Fitting a minibinder to the RQC P-site tRNA stabilizing factor

How does a small protein grip a surface where oily side chains sit among charged ones, many of them on loops? It has to cover the hydrophobic groups without stranding the charges away from water or a partner. That is the problem posed by this site on the bacterial RQC P-site tRNA stabilizing factor.

Here is the target sequence: MRLDIFLSDSRLIKRRTLAKKACEDGRVYVDGQRAKASKNIRAGQRIEIDFFSKSLEVEVLDIPKGNVKKQEAINLYKVLKEKTKRTGFL

And here is our starting binder, 89 residues long: DEEKYEKEEKKLLKRMKEIIDKVEKSGLVSKKMIKKMKKYHKYAVGAIGLMKELVPGIDVEKTRKTAKEILEADVKEFEKILKVVEKNQ

Predicted complex (target, then binder):
């Protein structure tokens, strides 16, 4: 499944257009590497998202086969780390 | 409240842009530094826009408060650069 679709299906980034832009702008990493929106992701991989003042790292638990209900989206990943960021200009 | 944070964030990001434009027009700061300032501003605009998509379980208030503090410090650093430029004009 494409990374940007997984981010939106999992509701980690609800809007796919914002998920795609986040990947293009270098805010999303897969297994420690900057990832394109088109990257094919698998269960067991780790996704890190930069939300400016917070970094979120998750493990992919499952790749959905169809439509994902809101209540089911939380089952697609496990939060590994939540980190407050102080990433400023300097 | 979301509207309060958005207004303050927008004001701070606008000030950063204003400083970048002034510093660039001065001709007194290297192209490398201007590029760094522009790249950071673009990053901050995009990443702060992404905070609106925060998932359940994340402390939204703490995250937005921390973001404001970072932006305020960044604007302060940008103001220092502008002040140096203005002294040398």

The binder meets the target through its second and third helices and the loop between them. Every structure here is predicted, and every change in binding is a computational model's judgment, not a measurement. Each variant is built on the best design so far, the template, and compared with it.

1. We begin with G46I in helix 2 and A73L in helix 3. Predicted affinity is essentially unchanged. The glycine only grazes the target's R27, whereas isoleucine reaches its K21 and D25; position 73 has no lasting partner either way. Binder Y40 gains a hydrogen bond to the backbone of target F89, while binder Y43 loses its backbone hydrogen bond to R27. Gains and losses may cancel, and the template stays.

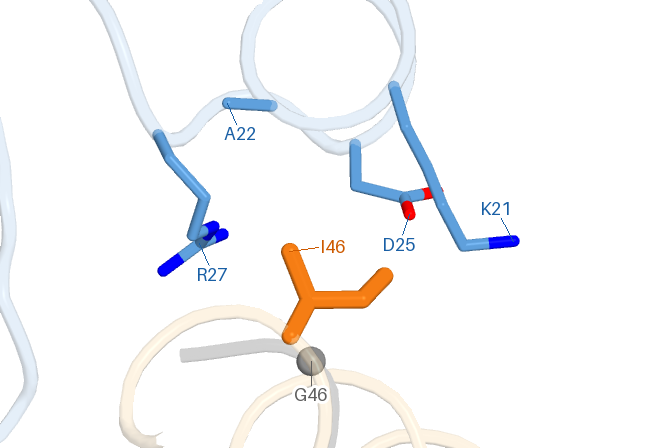
G46I beside target K21, D25 and R27, with the old side chain in gray, the new one in orange and target residues in blue. The close-ups each come from a single predicted structure, whose polar contacts are dashed; the text follows the consensus of the predictions, so the two can differ.

2. Next comes A47L, in helix 2. The predicted effect is strongly negative. Alanine sits against the target's R27 and F52, and with leucine there is no reliable placement of the binder to inspect. A reasonable inference is that the space suits a methyl group and cannot take a branched chain.

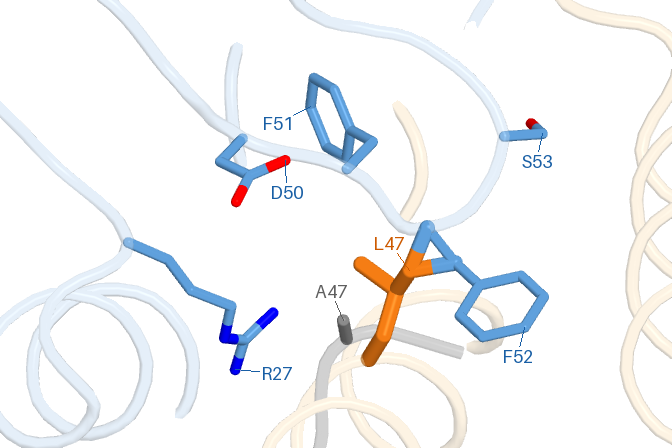
A47L among target R27, D50, F51 and F52.

3. With A73G, in helix 3, the predicted effect is neutral. Neither alanine nor glycine holds a contact with the target. Glycine usually costs a helix some stability, but no penalty shows here, and we keep the template.

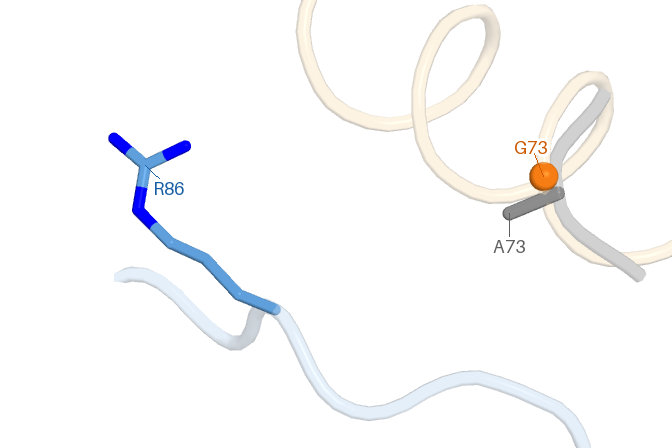
A73G, shown with target R86.

4. The substitution I70E, also in helix 3, lowers predicted affinity. Isoleucine lies against target F52, S53 and R86. Glutamate still meets F52 and forms a salt bridge with R86, but it leaves S53, and binder Y43 loses its hydrogen bond to target D50. The new ion pair probably cannot repay the cost of putting a charge beside an aromatic ring that a hydrocarbon chain covers well.

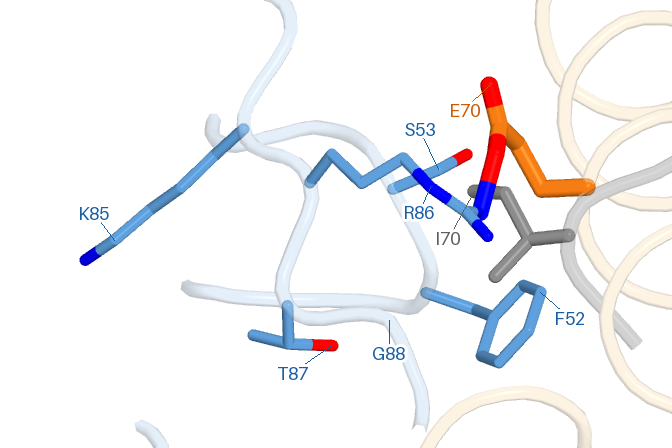
I70E with target F52, S53 and R86.

5. Back in helix 2, we try A47K, and predicted affinity is far lower. As with leucine, the modelled complex is too uncertain for us to read contacts from it. Lysine may crowd the spot that alanine occupies against target R27 and F52, and its positive charge would make a poor neighbour for that arginine.

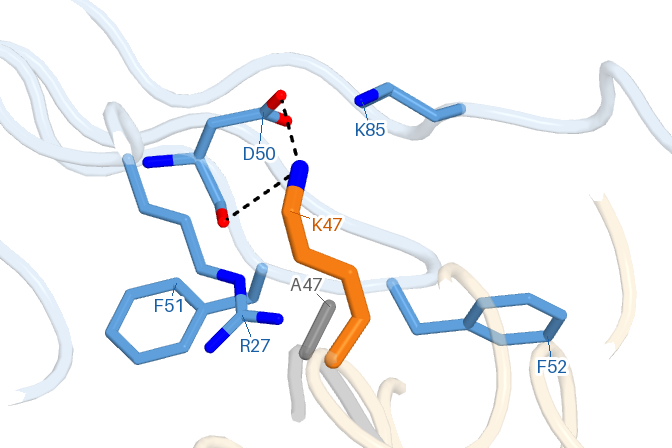
A47K with target R27, D50, F52 and K85.

6. What about A47Q? The predicted effect is negative. Glutamine keeps alanine's contacts with target R27 and F52, but binder Y43, one helical turn away, loses its hydrogen bonds to target R27 and D50. Even without a charge, a larger residue seems to disturb the close fit of this helix.

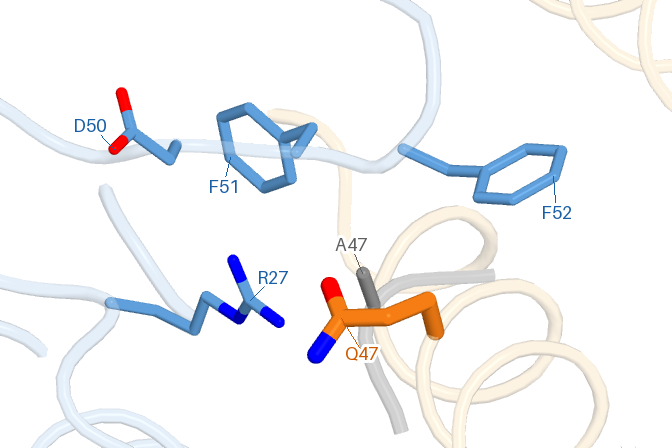
A47Q beside target R27, D50, F51 and F52.

7. This variant pairs Y43W in helix 2 with I81V in helix 3, and predicted affinity falls. Tryptophan retains target F52 and the backbone hydrogen bond to R27, but gives up tyrosine's hydrogen bond to target D50. Valine loses a marginal contact with target F89. The missing hydroxyl is a plausible cause, though we cannot separate the two substitutions.

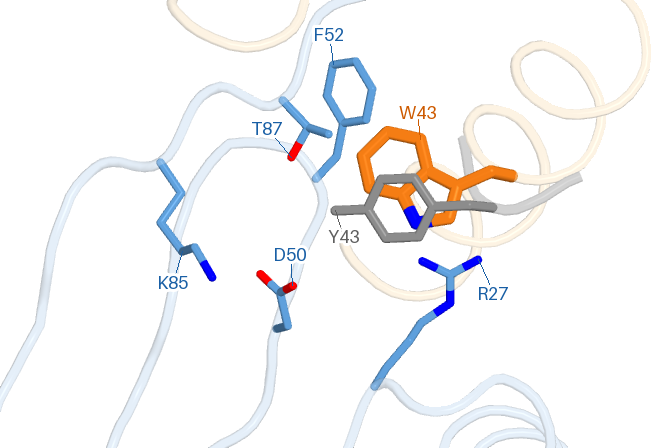
Y43W with target R27, D50, F52 and K85.

8. For Y40N, in helix 2, predicted affinity is lower. Tyrosine spans the target's G88 and F89, while asparagine reaches only F89. Binder D74 and I81 pick up contact with F89, apparently without making up the difference. A broad ring probably covers the backbone at a glycine better than a short amide can.

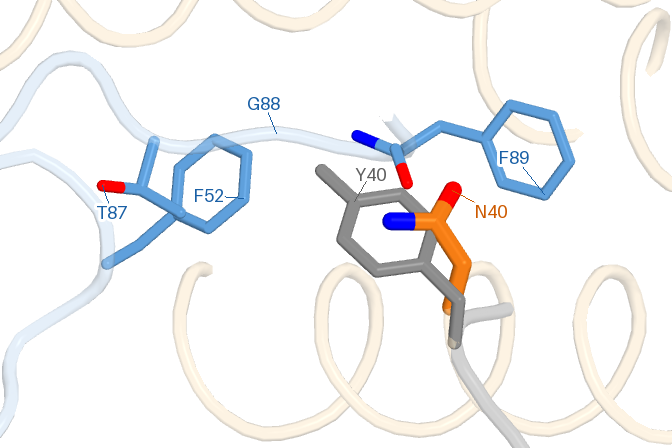
Y40N alongside target T87, G88 and F89.

9. Now we move to the binder's loop with K52P. The predicted effect is positive. Lysine has no stable partner, whereas proline nestles against target R11, L12 and F51. Contacts around target K14 also rearrange: binder E2 and E6 form salt bridges to it and G49 a backbone hydrogen bond, while E53 loses its bond to the K14 backbone. Proline may both cover a hydrophobic patch and stiffen the loop. This variant becomes the template.

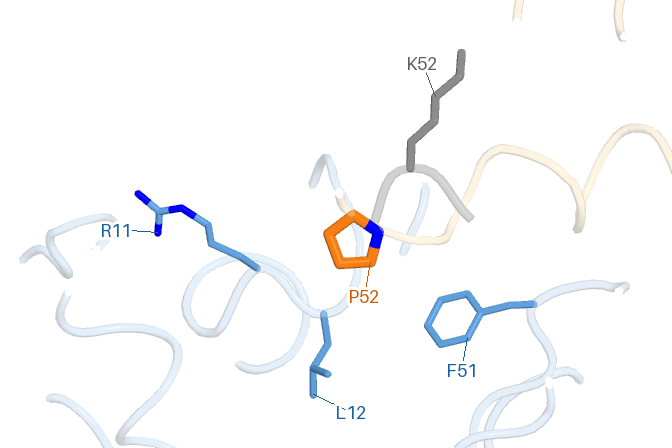
K52P with target R11, L12 and F51, the old binder overlaid on the new pose.

10. In the same loop we make G49L, which lowers predicted affinity. Leucine reaches target L18, but the glycine's backbone hydrogen bond to target K14 goes, as does the salt bridge from binder E6. Binder M51 also leaves target F51 and K54. Glycine may permit a loop shape that leucine finds hard to adopt.

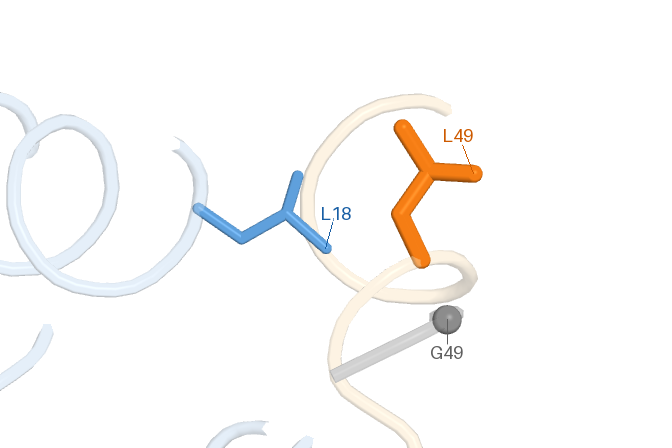
G49L next to target L18.

11. Here Y43A in helix 2 comes with D74Y in helix 3. Predicted affinity drops sharply. Alanine gives up the tyrosine's hydrogen bonds to target R27, D50 and K85, along with its contact with F52. At position 74, a hydrogen bond to the backbone of target F89 is traded for one to T87, and the new ring meets F52. Both polar attachments change at once, so either or both could be responsible.

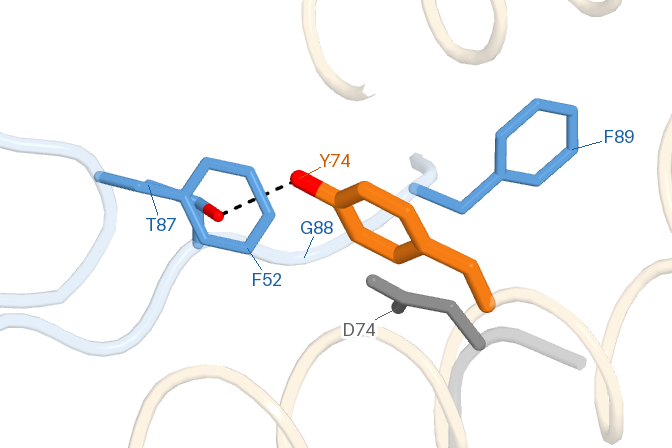
D74Y among target F52, T87, G88 and F89.

12. Take two arginines, L54R in the loop and T63R in helix 3. Their joint predicted effect is negative. Position 54 stays at the fringe, just brushing target Y77. Binder R63 gains a salt bridge with target E82 and a hydrogen bond to the backbone of target K54, but threonine's backbone hydrogen bond to S53 disappears, and binder T66 also leaves that serine. Perhaps the close fit there is worth more than the ion pair, though neither substitution is tested alone.

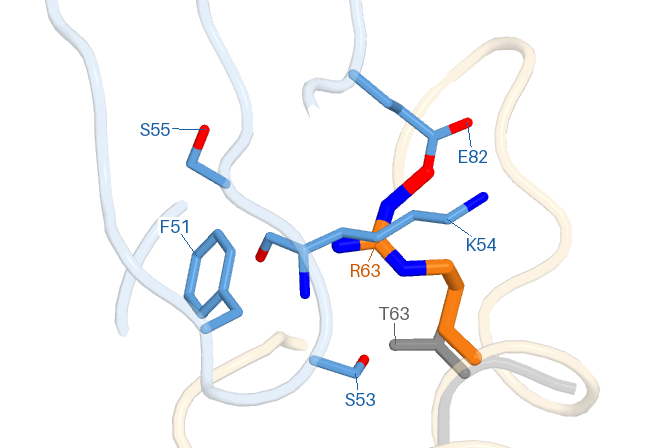
T63R with target S53, K54 and E82.

13. Combining Y43R and A47Y in helix 2 makes predicted affinity much lower. Arginine forms a salt bridge with target D50, but sits near the like charge of target K85 and lacks the backbone hydrogen bond to R27. The new tyrosine touches target R27, D50, F51 and F52, while binder I48 loses F52. Repulsion at 43 or bulk at 47 may outweigh the added contacts.

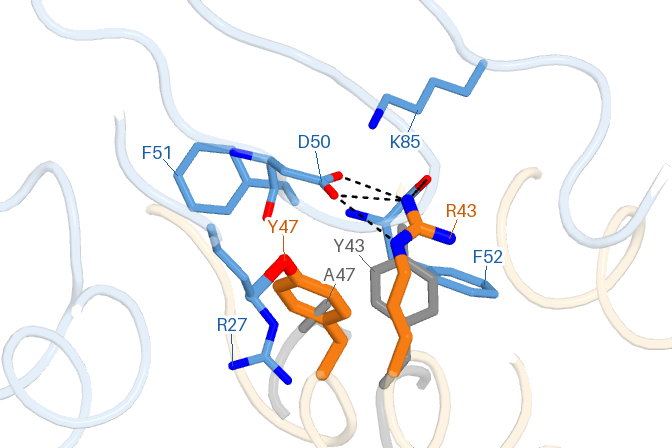
Y43R and A47Y with target R27, D50, F52 and K85.

14. The next pair is K4D in helix 1 and L54Y in the loop, and predicted affinity rises. Leucine only skims target I74 and Y77, whereas tyrosine rests against I74. Position 4 has no persistent contact before or after. Binder M33 gains target F89, while E6 and G49 lose their bonds to target K14. The larger ring may help, as may a more negative binder facing a basic site; we cannot tell which. Both substitutions enter the template.

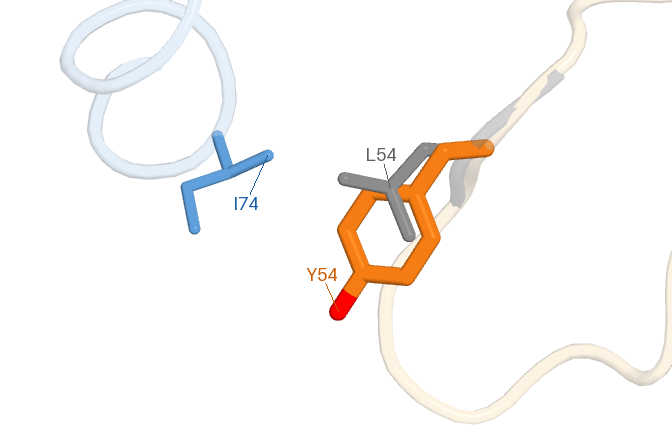
L54Y beside target I74.

15. We revisit A47Q, now with D74P in helix 3. The predicted effect is strongly negative. Glutamine keeps target F52 but loses R27. Proline gives up aspartate's contact with target G88 and its hydrogen bond to the F89 backbone, and it may also distort the helix. Since A47Q alone costs less, proline probably adds to the damage, although that comparison involves an earlier template.

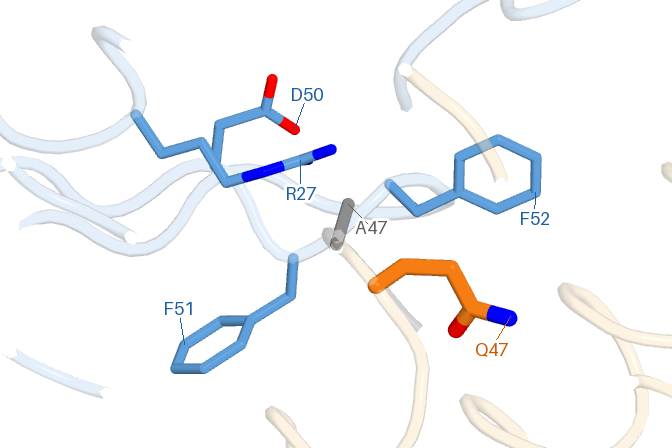
A47Q, shown with target R27, D50, F51 and F52.

16. With A67K, in helix 3, predicted affinity is higher. Both residues touch target F52, but lysine's long hydrocarbon stem may cover the ring more fully. The loop shifts too: binder Y54 leaves target I74 for R11, K14 and K70, while binder I48 and P52 lose target F52 and L12 respectively. The contacts alone do not settle the cause. We carry A67K forward.

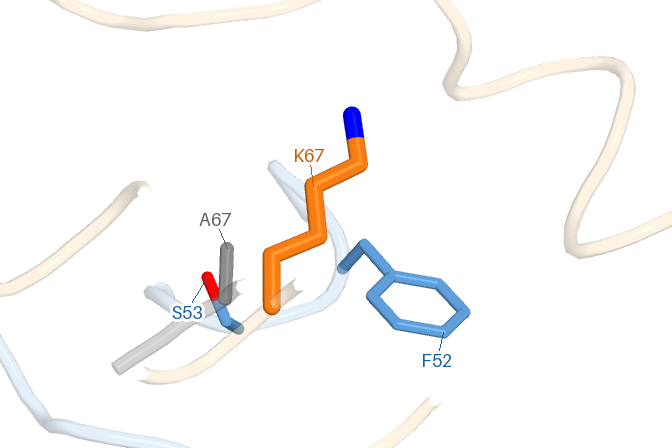
A67K with target F52 and S53.

17. At the same position, K67M leaves predicted affinity about level. Methionine also lies against target F52. Binder Y54 loses its new partners, while L50, M51 and P52 regain hydrophobic contacts. This suggests that a long, flexible chain matters more at 67 than a positive charge does. The template keeps its lysine.

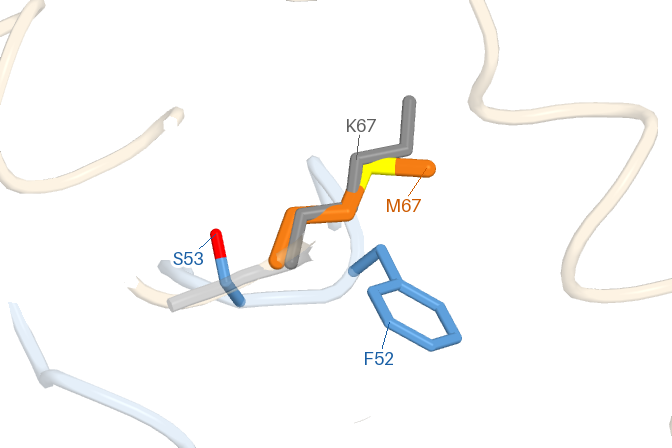
K67M beside target F52 and S53.

18. Now consider T66E with K67F, both in helix 3. The predicted effect is negative. Threonine rests on target S53, which glutamate hardly reaches. Phenylalanine keeps the contact with target F52, and binder Y54 loses target R11, K14 and K70. That loss also occurs with methionine at no net cost, so the looser fit at 66 or the rigid ring at 67 is a likelier cause, though neither is isolated.

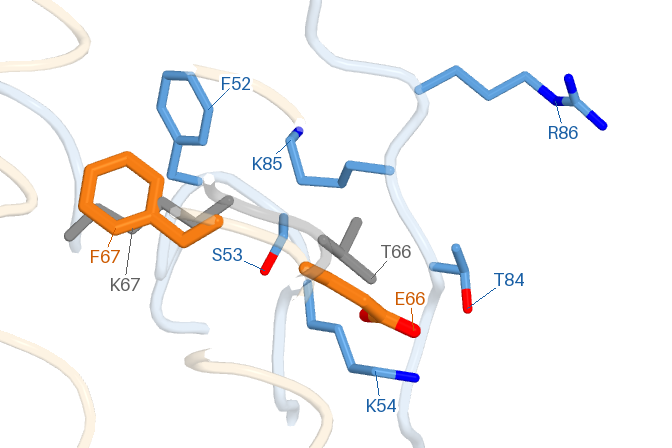
T66E and K67F with target F52, S53, K54 and R86.

The best design overall is variant 16, which carries K4D, K52P, L54Y and A67K. Its predicted affinity is far higher than that of the starting binder, and its interface is modelled with confidence.

Here is its sequence: DEEDYEKEEKKLLKRMKEIIDKVEKSGLVSKKMIKKMKKYHKYAVGAIGLMPEYVPGIDVEKTRKTKKEILEADVKEFEKILKVVEKNQ

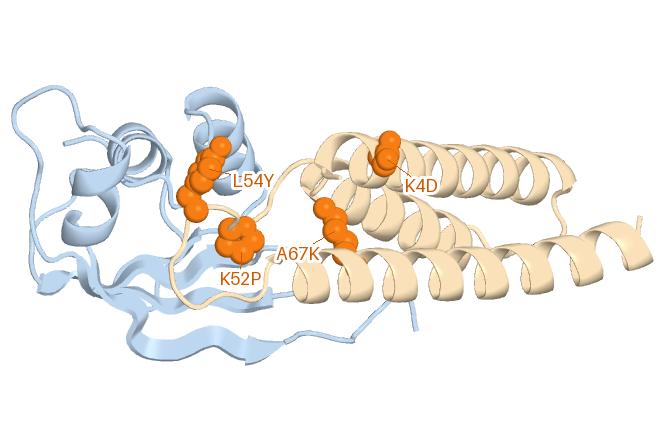
The whole final complex, with the target in pale blue, the binder in pale orange and side chains that differ from the start as orange spheres.

So what does this target want from a binder? The predictions favor a close, largely hydrocarbon collar around target F52, supplied by binder Y40, Y43, A44, A47, K67, I70 and L71. Within it, they favor a small residue at 47, a hydrophobic one at 70 and a long, flexible chain at 67, either lysine or methionine. Tyrosine suits position 43, where it hydrogen bonds to target D50, and position 40, where it covers target G88 and F89.

Around that centre, the favored design keeps the short T63 and T66 against target S53, and D74 bonded to the backbone of target F89, a residue also held by binder K36, M37 and F78. Those threonines and the aspartate are changed only in pairs of substitutions, so the case for each is less direct. In the binder's loop, the predictions favor glycine at 49 and proline at 52, with tyrosine at 54 supported only alongside K4D. Position 73 appears tolerant.

They argue against enlarging residue 47, putting glutamate at 70, shrinking the tyrosines at 40 and 43 and, probably, placing proline within helix 3. And be wary of trading an existing fit for an ion pair: the variants that build salt bridges to target R86, E82 and D50 all give up other contacts, and all have lower predicted affinity.